Scientist: The target is a bacterial FCP1 homology domain-containing protein: MECSKTYAVDFDKTLNLAEKYPQLGEPNMRLIGYLSARQQAGDKIILWTCREGDLLNSAVKFCKRYGLEFDAVNDNLRENIEHFNHNSRKVCADYYIDDRNMGFWNLPLTAPPKLQVEERMGIAEYIMRRLAKTE

The starting minibinder is: SDAQIRELEMLYSMAQALLPIVQGALRDAERSGDEPSARQARSEVRIARGLMRRAMRLYRRAVREKAAQ

Predicted starting complex, target first:
């Protein structure tokens, strides 16, 4: 028995390959096709985007034109809300598809804080002292 | 012990976090042509990498010793 999976997918720079927000450009047909196939196999697809209002409506129409409809839009799946008896701000999914994902194994991905020599060496000396105690 | 393993995980994570900080300092010094600062930062990079290796070595030893119990 296969368990269904849930995907939360962003729109701009992910499903929509336009260079400038809020333009609509080329659809990401590899991704749309993949998600449509997963949905036909029983998986759930959630659109999770910063778009609101008319811009959100246009994103939904864009995806429908290219064959992808969503089980929820900027919201948790109804069955999950009912099961947990609450609706968290975080959309709960098994997978998150977004062009801005940071891999936790590549930390830090943003500019590290700028520390003075004394602060940097203080950290190093602390680690050295603790490692020596552990040996 | 589980406490020792947790300690070593923390120390490894701290050394791992230190590395990009000192690498950023090196880039800044090289970009500005400040050679004394660049030499200092290169030494710090070597130290941070050494701490990561030492912490990982001790972590692996602690895990093996626990698994042998």
């Amino acid at each position: 028995m296969e368990c269904s999976k849930t995907y939360a997918v962003d729109f701009d720079k992910t499903l929509n390959l336009a260079e400038k927000y809020p333009q609509l450009g080329e659809p990401n047909m590899r991704l749309i096709g993949y998600l449509s196939a997963r949905q036909q196999a029983g998986d759930k697809i959630i659109l999770w985007t910063c778009r609101e209002g008319d811009l959100l409506n246009s994103a939904v129409k864009f995806c429908k034109r290219y064959g992808l409809e969503f089980d929820a839009v900027n919201d948790n799946l109804r069955e999950n809300i009912e099961h947990f008896n609450h609706n968290s701000r975080k959309v709960c999914a098994d997978y998150y598809i977004d062009d801005r994902n940071m891999g936790f194994w590549n930390l830090p991905l943003t500019a590290p804080p700028k520390l003075q020599v004394e602060e940097r060496m203080g950290i190093a000396e602390y680690i050295m002292r603790r490692l020596a105690k552990t040996e | 012990s589980d406490a020792q393993i947790r300690e070593l995980e923390m120390l490894y994570s701290m050394a791992q976090a230190l590395l990009p900080i000192v690498q950023g300092a090196l880039r800044d010094a090289e970009r500005s042509g400040d050679e004394p600062s660049a030499r200092q930062a290169r030494s710090e990079v070597r130290i941070a990498r050494g701490l990561m290796r030492r912490a990982m070595r001790l972590y692996r030893r602690a895990v093996r010793e626990k698994a042998a119990q």

Every structure and binding effect here is computed, not measured.

The first trial is Q40K, E44R and R54K. Binder Q40 touches target V117, E44 meets target M121 and forms a salt bridge with R120, and R54 meets target L131 and pairs with E135. What happens?

Colleague: Computed binding goes down, and no reliable pose emerges. Reversing the charge facing target R120 may turn attraction into repulsion. The starting sequence remains the working design.

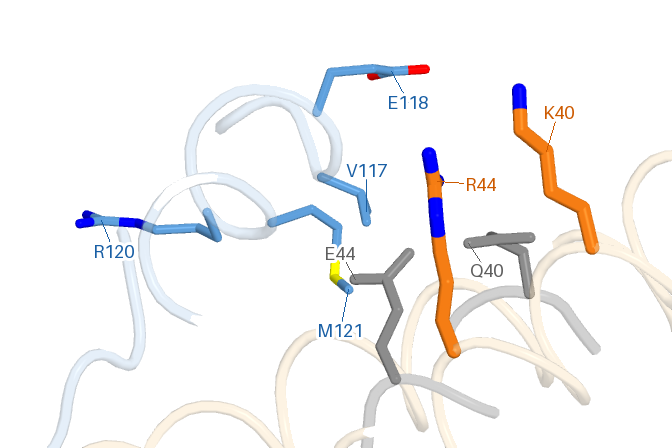
E44R and Q40K near target V117, R120 and M121, with old side chains gray, new ones orange and target residues blue. Here and below, any dashes link polar atoms that lie close in one sampled model; some don't hold up in repeat predictions, and the text doesn't count them.

Scientist: What about E7D, E44N and R54L? The original residues form salt bridges with target R130, R120 and E135, respectively.

Colleague: The variant badly underperforms in silico, and its placement is uncertain. Shortening one charged side chain and neutralizing the others could undermine those pairings.

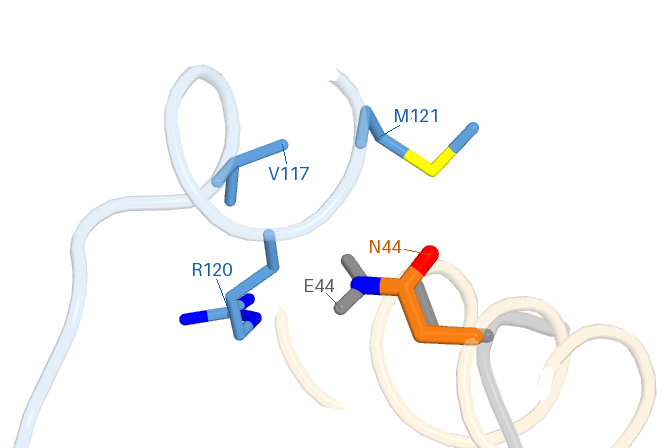
E44N, overlaid on the earlier pose, near target V117, R120 and M121.

Scientist: Next come A15L, V22I and Q40R. Binder A15 grazes target I127, while V22 and Q40 touch target R120 and V117.

Colleague: These swaps are predicted to diminish binding. Each adds bulk, so crowding is possible, but there is no dependable pose to check.

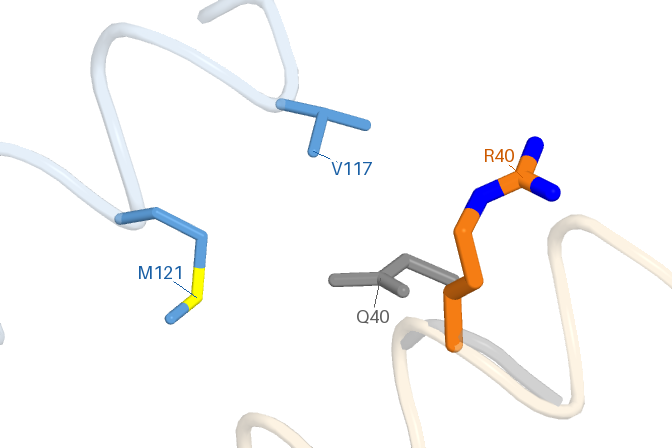
Q40R, overlaid on the earlier pose, near target V117 and M121.

Scientist: And E9N, M10L and V63R? Binder M10 brushes target R130, and the others make no lasting contact.

Colleague: Computed binding goes up, and this becomes the working design. Binder N9 reaches target M29 and L10 meets target G67, while R63 stays uninvolved. Engaging this patch may outweigh lost contacts with target P112, P113 and T134.

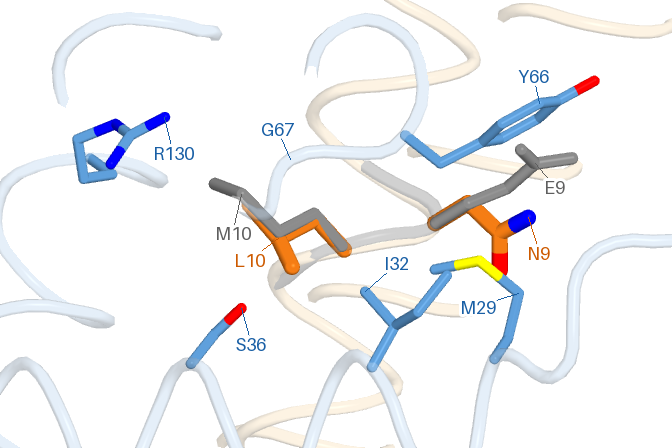
M10L and E9N near target M29, Y66 and G67, with the old binder overlaid on the new pose.

Scientist: From there, how do L10A, L11F and S13N fare? Binder L10 touches target G67, L11 lies against target I127, R130 and L131, and S13 meets target M29.

Colleague: Computed binding goes down sharply. Binder A10 and N13 lose steady contact, and F11 misses target I127. Alanine is probably too short, and the rigid ring may fit less well than leucine.

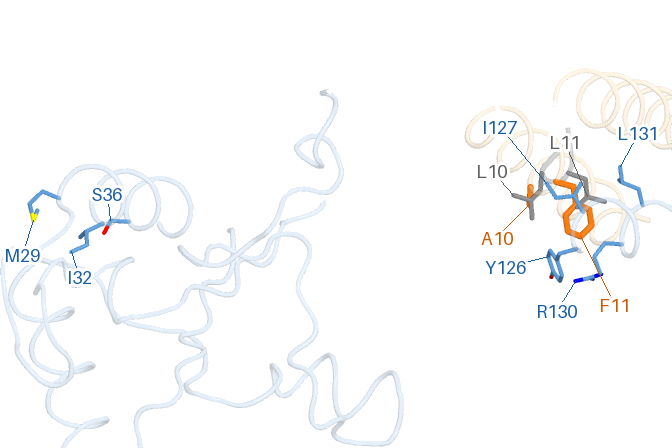
L11F and L10A near target M29, I127, R130 and L131.

Scientist: Consider L11V, S13D and M14L. Binder L11 and S13 sit as before, while M14 spans target G33, S36, A37, Y126 and I127.

Colleague: They are predicted to diminish binding greatly. Binder D13 gains a salt bridge with target R30, but V11 loses target I127 and L14 keeps only target Y126 and I127. The new charge pair apparently cannot offset the reduced packing.

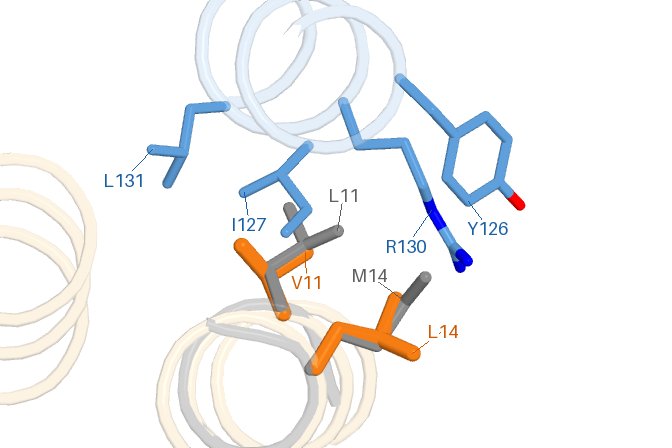
M14L and L11V near target Y126, I127, R130 and L131, with the old binder overlaid on the new pose.

Scientist: What of A17L, L18I and E44L? Binder A17 touches target Y34, L18 rests against target R120, I123 and A124, and E44 pairs with target R120.

Colleague: This set underperforms severely in silico, without a trustworthy pose. Crowding at 17, altered branching at 18 or the missing charge could each contribute.

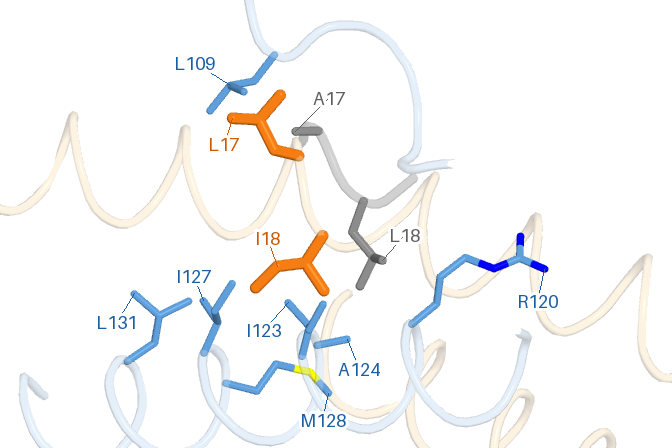
L18I and A17L near target R120, I123 and A124.

Scientist: Now Q4Y, M14I and L51H. Binder Q4 skims target T134, M14 spans G33 and Y126 among other target residues, and L51 meets target A124, I127 and M128.

Colleague: Computed binding goes down steeply. Binder Y4 and H51 hydrogen-bond to the target backbone at T134 and A124, but I14 retains only target I127. Isoleucine likely lacks methionine's reach, and polar histidine may suit its greasy surroundings poorly.

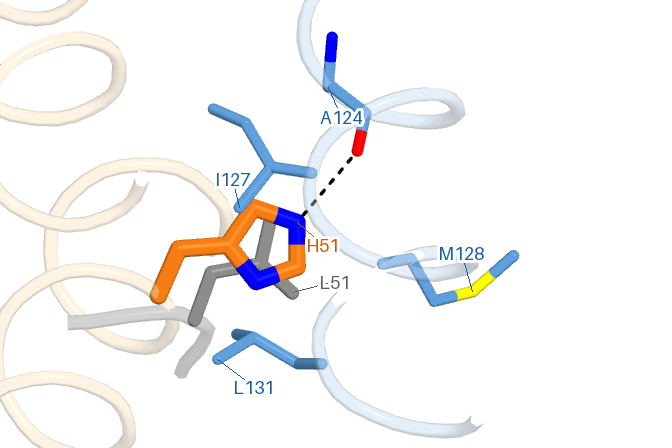
L51H near target A124, I127, M128 and L131.

Scientist: How about N9E, I21E and L58Q? Binder N9 touches target M29, I21 meets target L115 and R120, and L58 meets target E135.

Colleague: They are predicted to boost binding greatly, so this is now the working design. Binder E21 forms a salt bridge with target R38 and a hydrogen bond to target L115's backbone, while Q16 gains a hydrogen bond to target R30. Binder E9 and Q58 keep their predecessors' partners. Glutamate plausibly suits the polar groups around 21, though no swap is isolated.

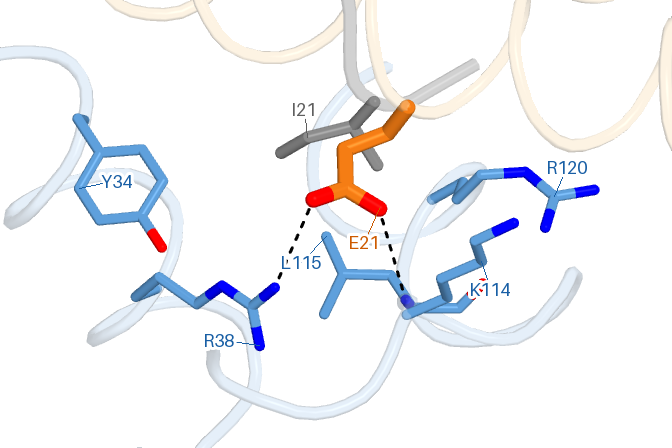
I21E near target Y34, R38, L115 and R120.

Scientist: Then take L10E, E21N and Q40R. Binder L10 touches target M29 and G67, E21 holds target R38 and L115, and Q40 meets target V117.

Colleague: The variant underperforms heavily in silico, and the pose moves. Binder N21 keeps its backbone hydrogen bond but loses the salt bridge, E10 disengages, and R40 only grazes target V117. Both the charge at 21 and the packing at 10 may matter.

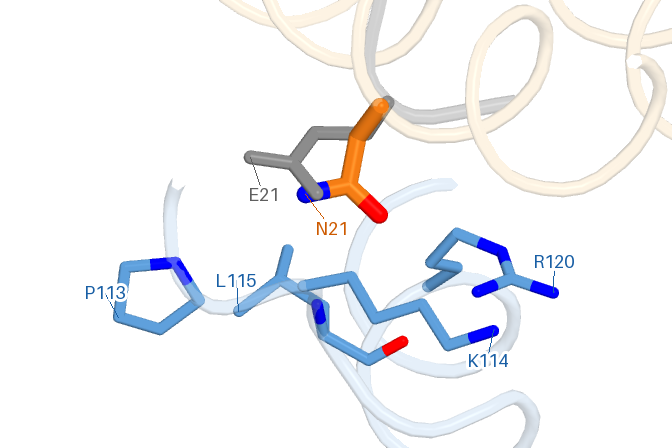
E21N near target K114, L115 and R120, with the old binder overlaid on the new pose.

Scientist: What do D28N, E44M and Q58M do? Binder D28 and E44 form salt bridges with target K114 and R120, and Q58 touches target E135.

Colleague: Computed binding goes down. Binder M58 adds contact with target L131 and T134, but N28 hardly reaches target K114, and M44 meets target R120 without a charge to pair. The extra packing seems poor compensation.

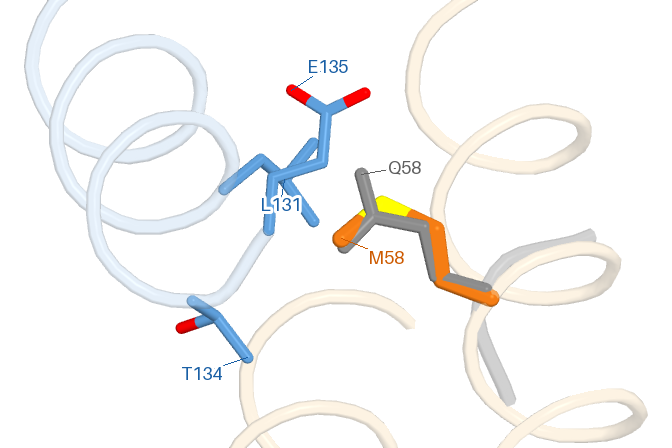
Q58M near target L131, T134 and E135.

Scientist: And L10Q, L18I and E44G? Binder L10 meets target M29 and G67, L18 meets target R120, I123 and A124, and E44 meets target R120 and M121.

Colleague: They are predicted to diminish binding substantially. Binder Q10 hydrogen-bonds to target S36 and G67's backbone but leaves M29. Binder I18 loses target A124, and G44 disengages. Glycine may also destabilize the helix.

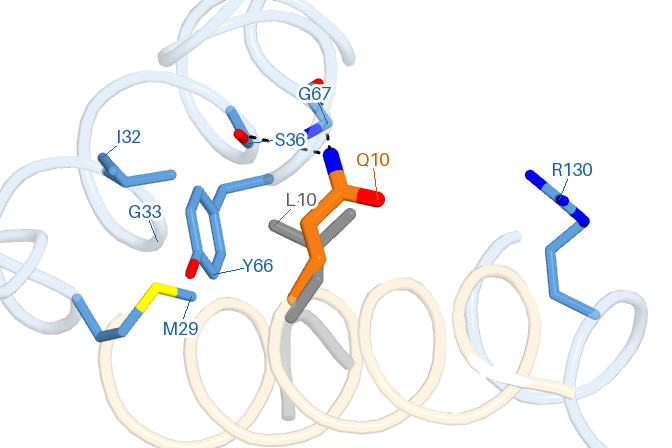
L10Q near target M29, S36 and G67.

Scientist: Next are L8Q, Q16L and A55H. Binder L8 touches target T134, Q16 hydrogen-bonds to target R30, and A55 meets target L131.

Colleague: Computed binding goes down a long way, and the pose is unresolved. Leucine's side chain cannot hydrogen-bond, and histidine may be too large where alanine sat.

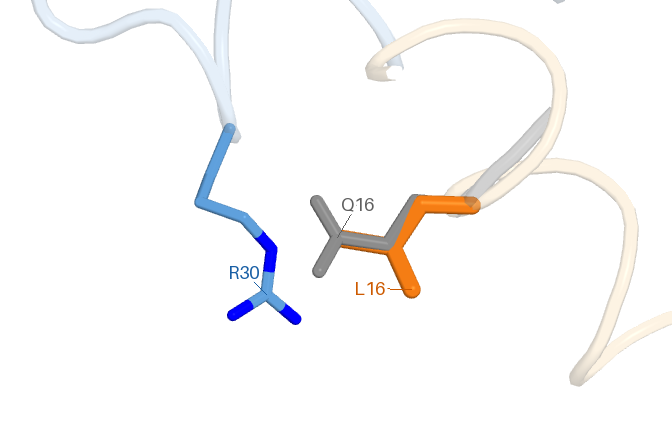
Q16L, overlaid on the earlier pose, near target R30.

Scientist: What about L8M, I47L and L51F? Binder L8 touches target T134, I47 brushes target M121, A124 and M128, and L51 meets target A124, I127 and M128.

Colleague: Computed binding is essentially unchanged, so the working design stays. Binder M8 and F51 both add target L131, while L47 remains peripheral. Binder Q4's hydrogen bond to target T134 and E9's contact with target M29 disappear, so gains and losses may cancel.

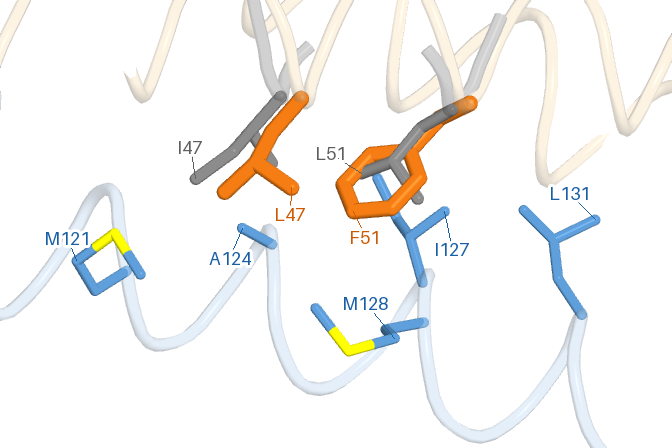
L51F and I47L near target M121, A124, I127, M128 and L131.

Scientist: How do R6L, L10R and E44Q fare? Binder R6 touches target Y66 and hydrogen-bonds to target R65's backbone, despite the arginines' like charges. Binder L10 meets target M29 and G67, and E44 pairs with target R120.

Colleague: This combination underperforms in silico. Binder L6 loses the hydrogen bond, and R10 gains one to target Y126 but sits near positive target R130. Binder Q44 hydrogen-bonds to target R120, probably a weaker substitute for the salt bridge.

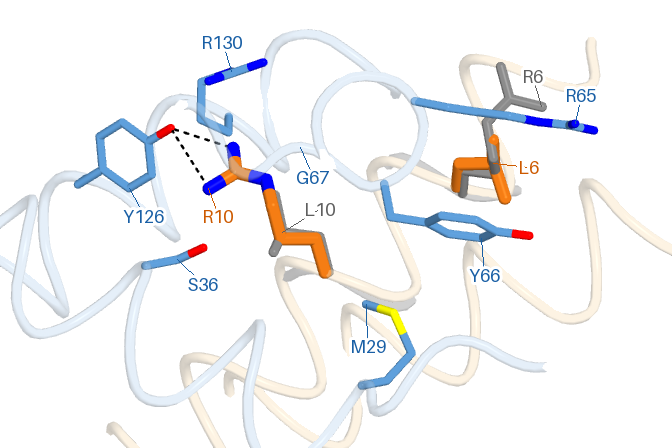
L10R and R6L near target R65, Y66, Y126 and R130.

Scientist: Consider L10R with E44V and I47V. Binder L10 and E44 sit as before, and I47 lightly touches target M121, A124 and M128.

Colleague: Computed binding goes down drastically, with no credible pose. The charge changes may again be unfavorable, and valine is a poor helix former.

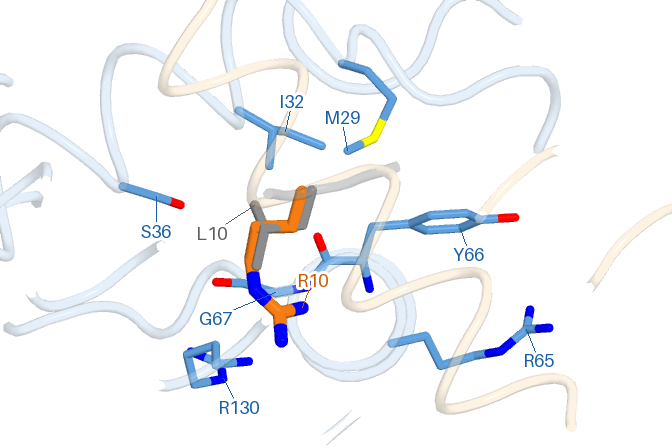
L10R, overlaid on the earlier pose, near target M29, G67 and R130.

Scientist: And R6W, A25W and I47R? Binder R6 holds target R65 and Y66, A25 grazes target R120, and I47 skims target M121, A124 and M128.

Colleague: They are predicted to diminish binding markedly. Binder W6 loses the backbone hydrogen bond, yet W25 meets target K114 and R120 and hydrogen-bonds to L115's backbone, and R47 settles against target A124. These contacts do not readily explain so large a drop.

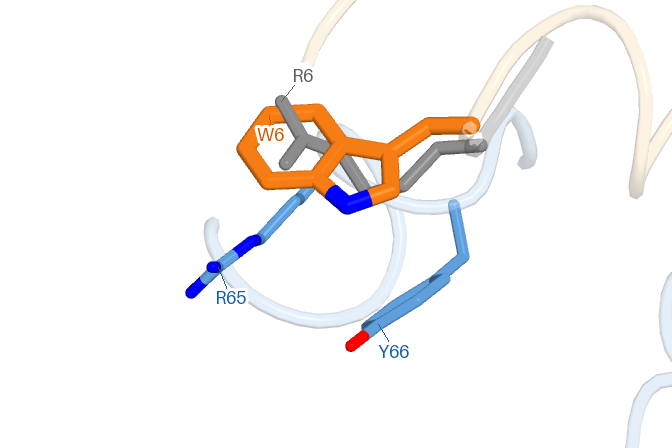
R6W near target R65 and Y66.

Scientist: What about E7N, M14N and D28V? Binder E7 and D28 pair with target R130 and K114, and M14 spans target G33, S36, A37, Y126 and I127.

Colleague: The variant underperforms by a wide margin in silico and cannot be placed reliably. It probably sacrifices both the salt bridges and methionine's broad packing.

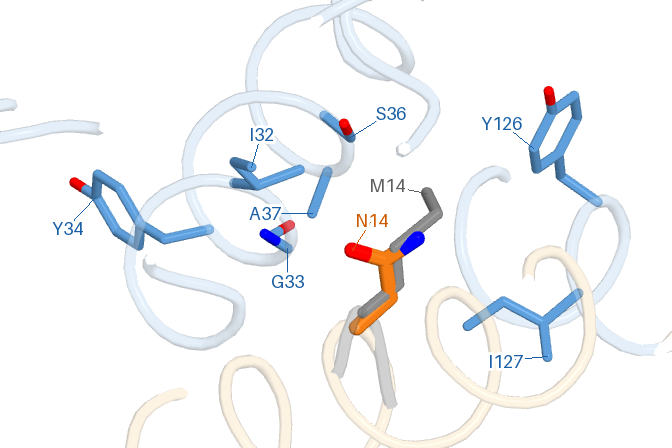
M14N, overlaid on the earlier pose, near target G33, S36, A37, Y126 and I127.

Scientist: Which design comes out best overall?

Colleague: The one from trial 9, which far outperforms the start in silico and has a confidently predicted interface. It carries M10L, I21E, L58Q and V63R, with position 9 back to glutamate.

Its sequence is: SDAQIRELELLYSMAQALLPEVQGALRDAERSGDEPSARQARSEVRIARGLMRRAMRQYRRARREKAAQ

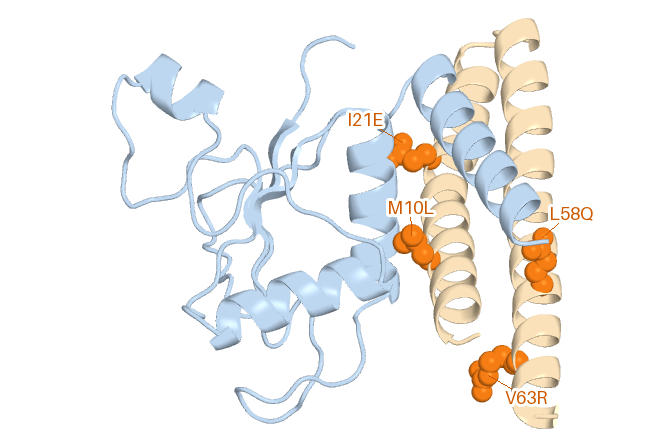
The whole final complex, with the target pale blue, the binder pale orange and side chains that differ from the start as orange spheres.

Scientist: So what does this target want from a binder?

Colleague: The predictions favor a hydrophobic face of binder L11, L18 and L51 along the target helix running through A124, I127 and L131. They favor long, flexible M14 reaching from that helix to target G33 and A37, with binder L10 beside target M29 and G67. Position 51 appears to accept phenylalanine too.

Around that face, they favor acids opposite the target's positive residues: binder E7 with target R130, E21 with R38, D28 with K114 and E44 with R120. Binder R6 and Q16 add hydrogen bonds.

They disfavor removing those acids, shortening or rebranching the hydrophobic side chains, and placing polar residues at 10 or positive ones at 40. Since the swaps always come in groups, each of these preferences is an inference.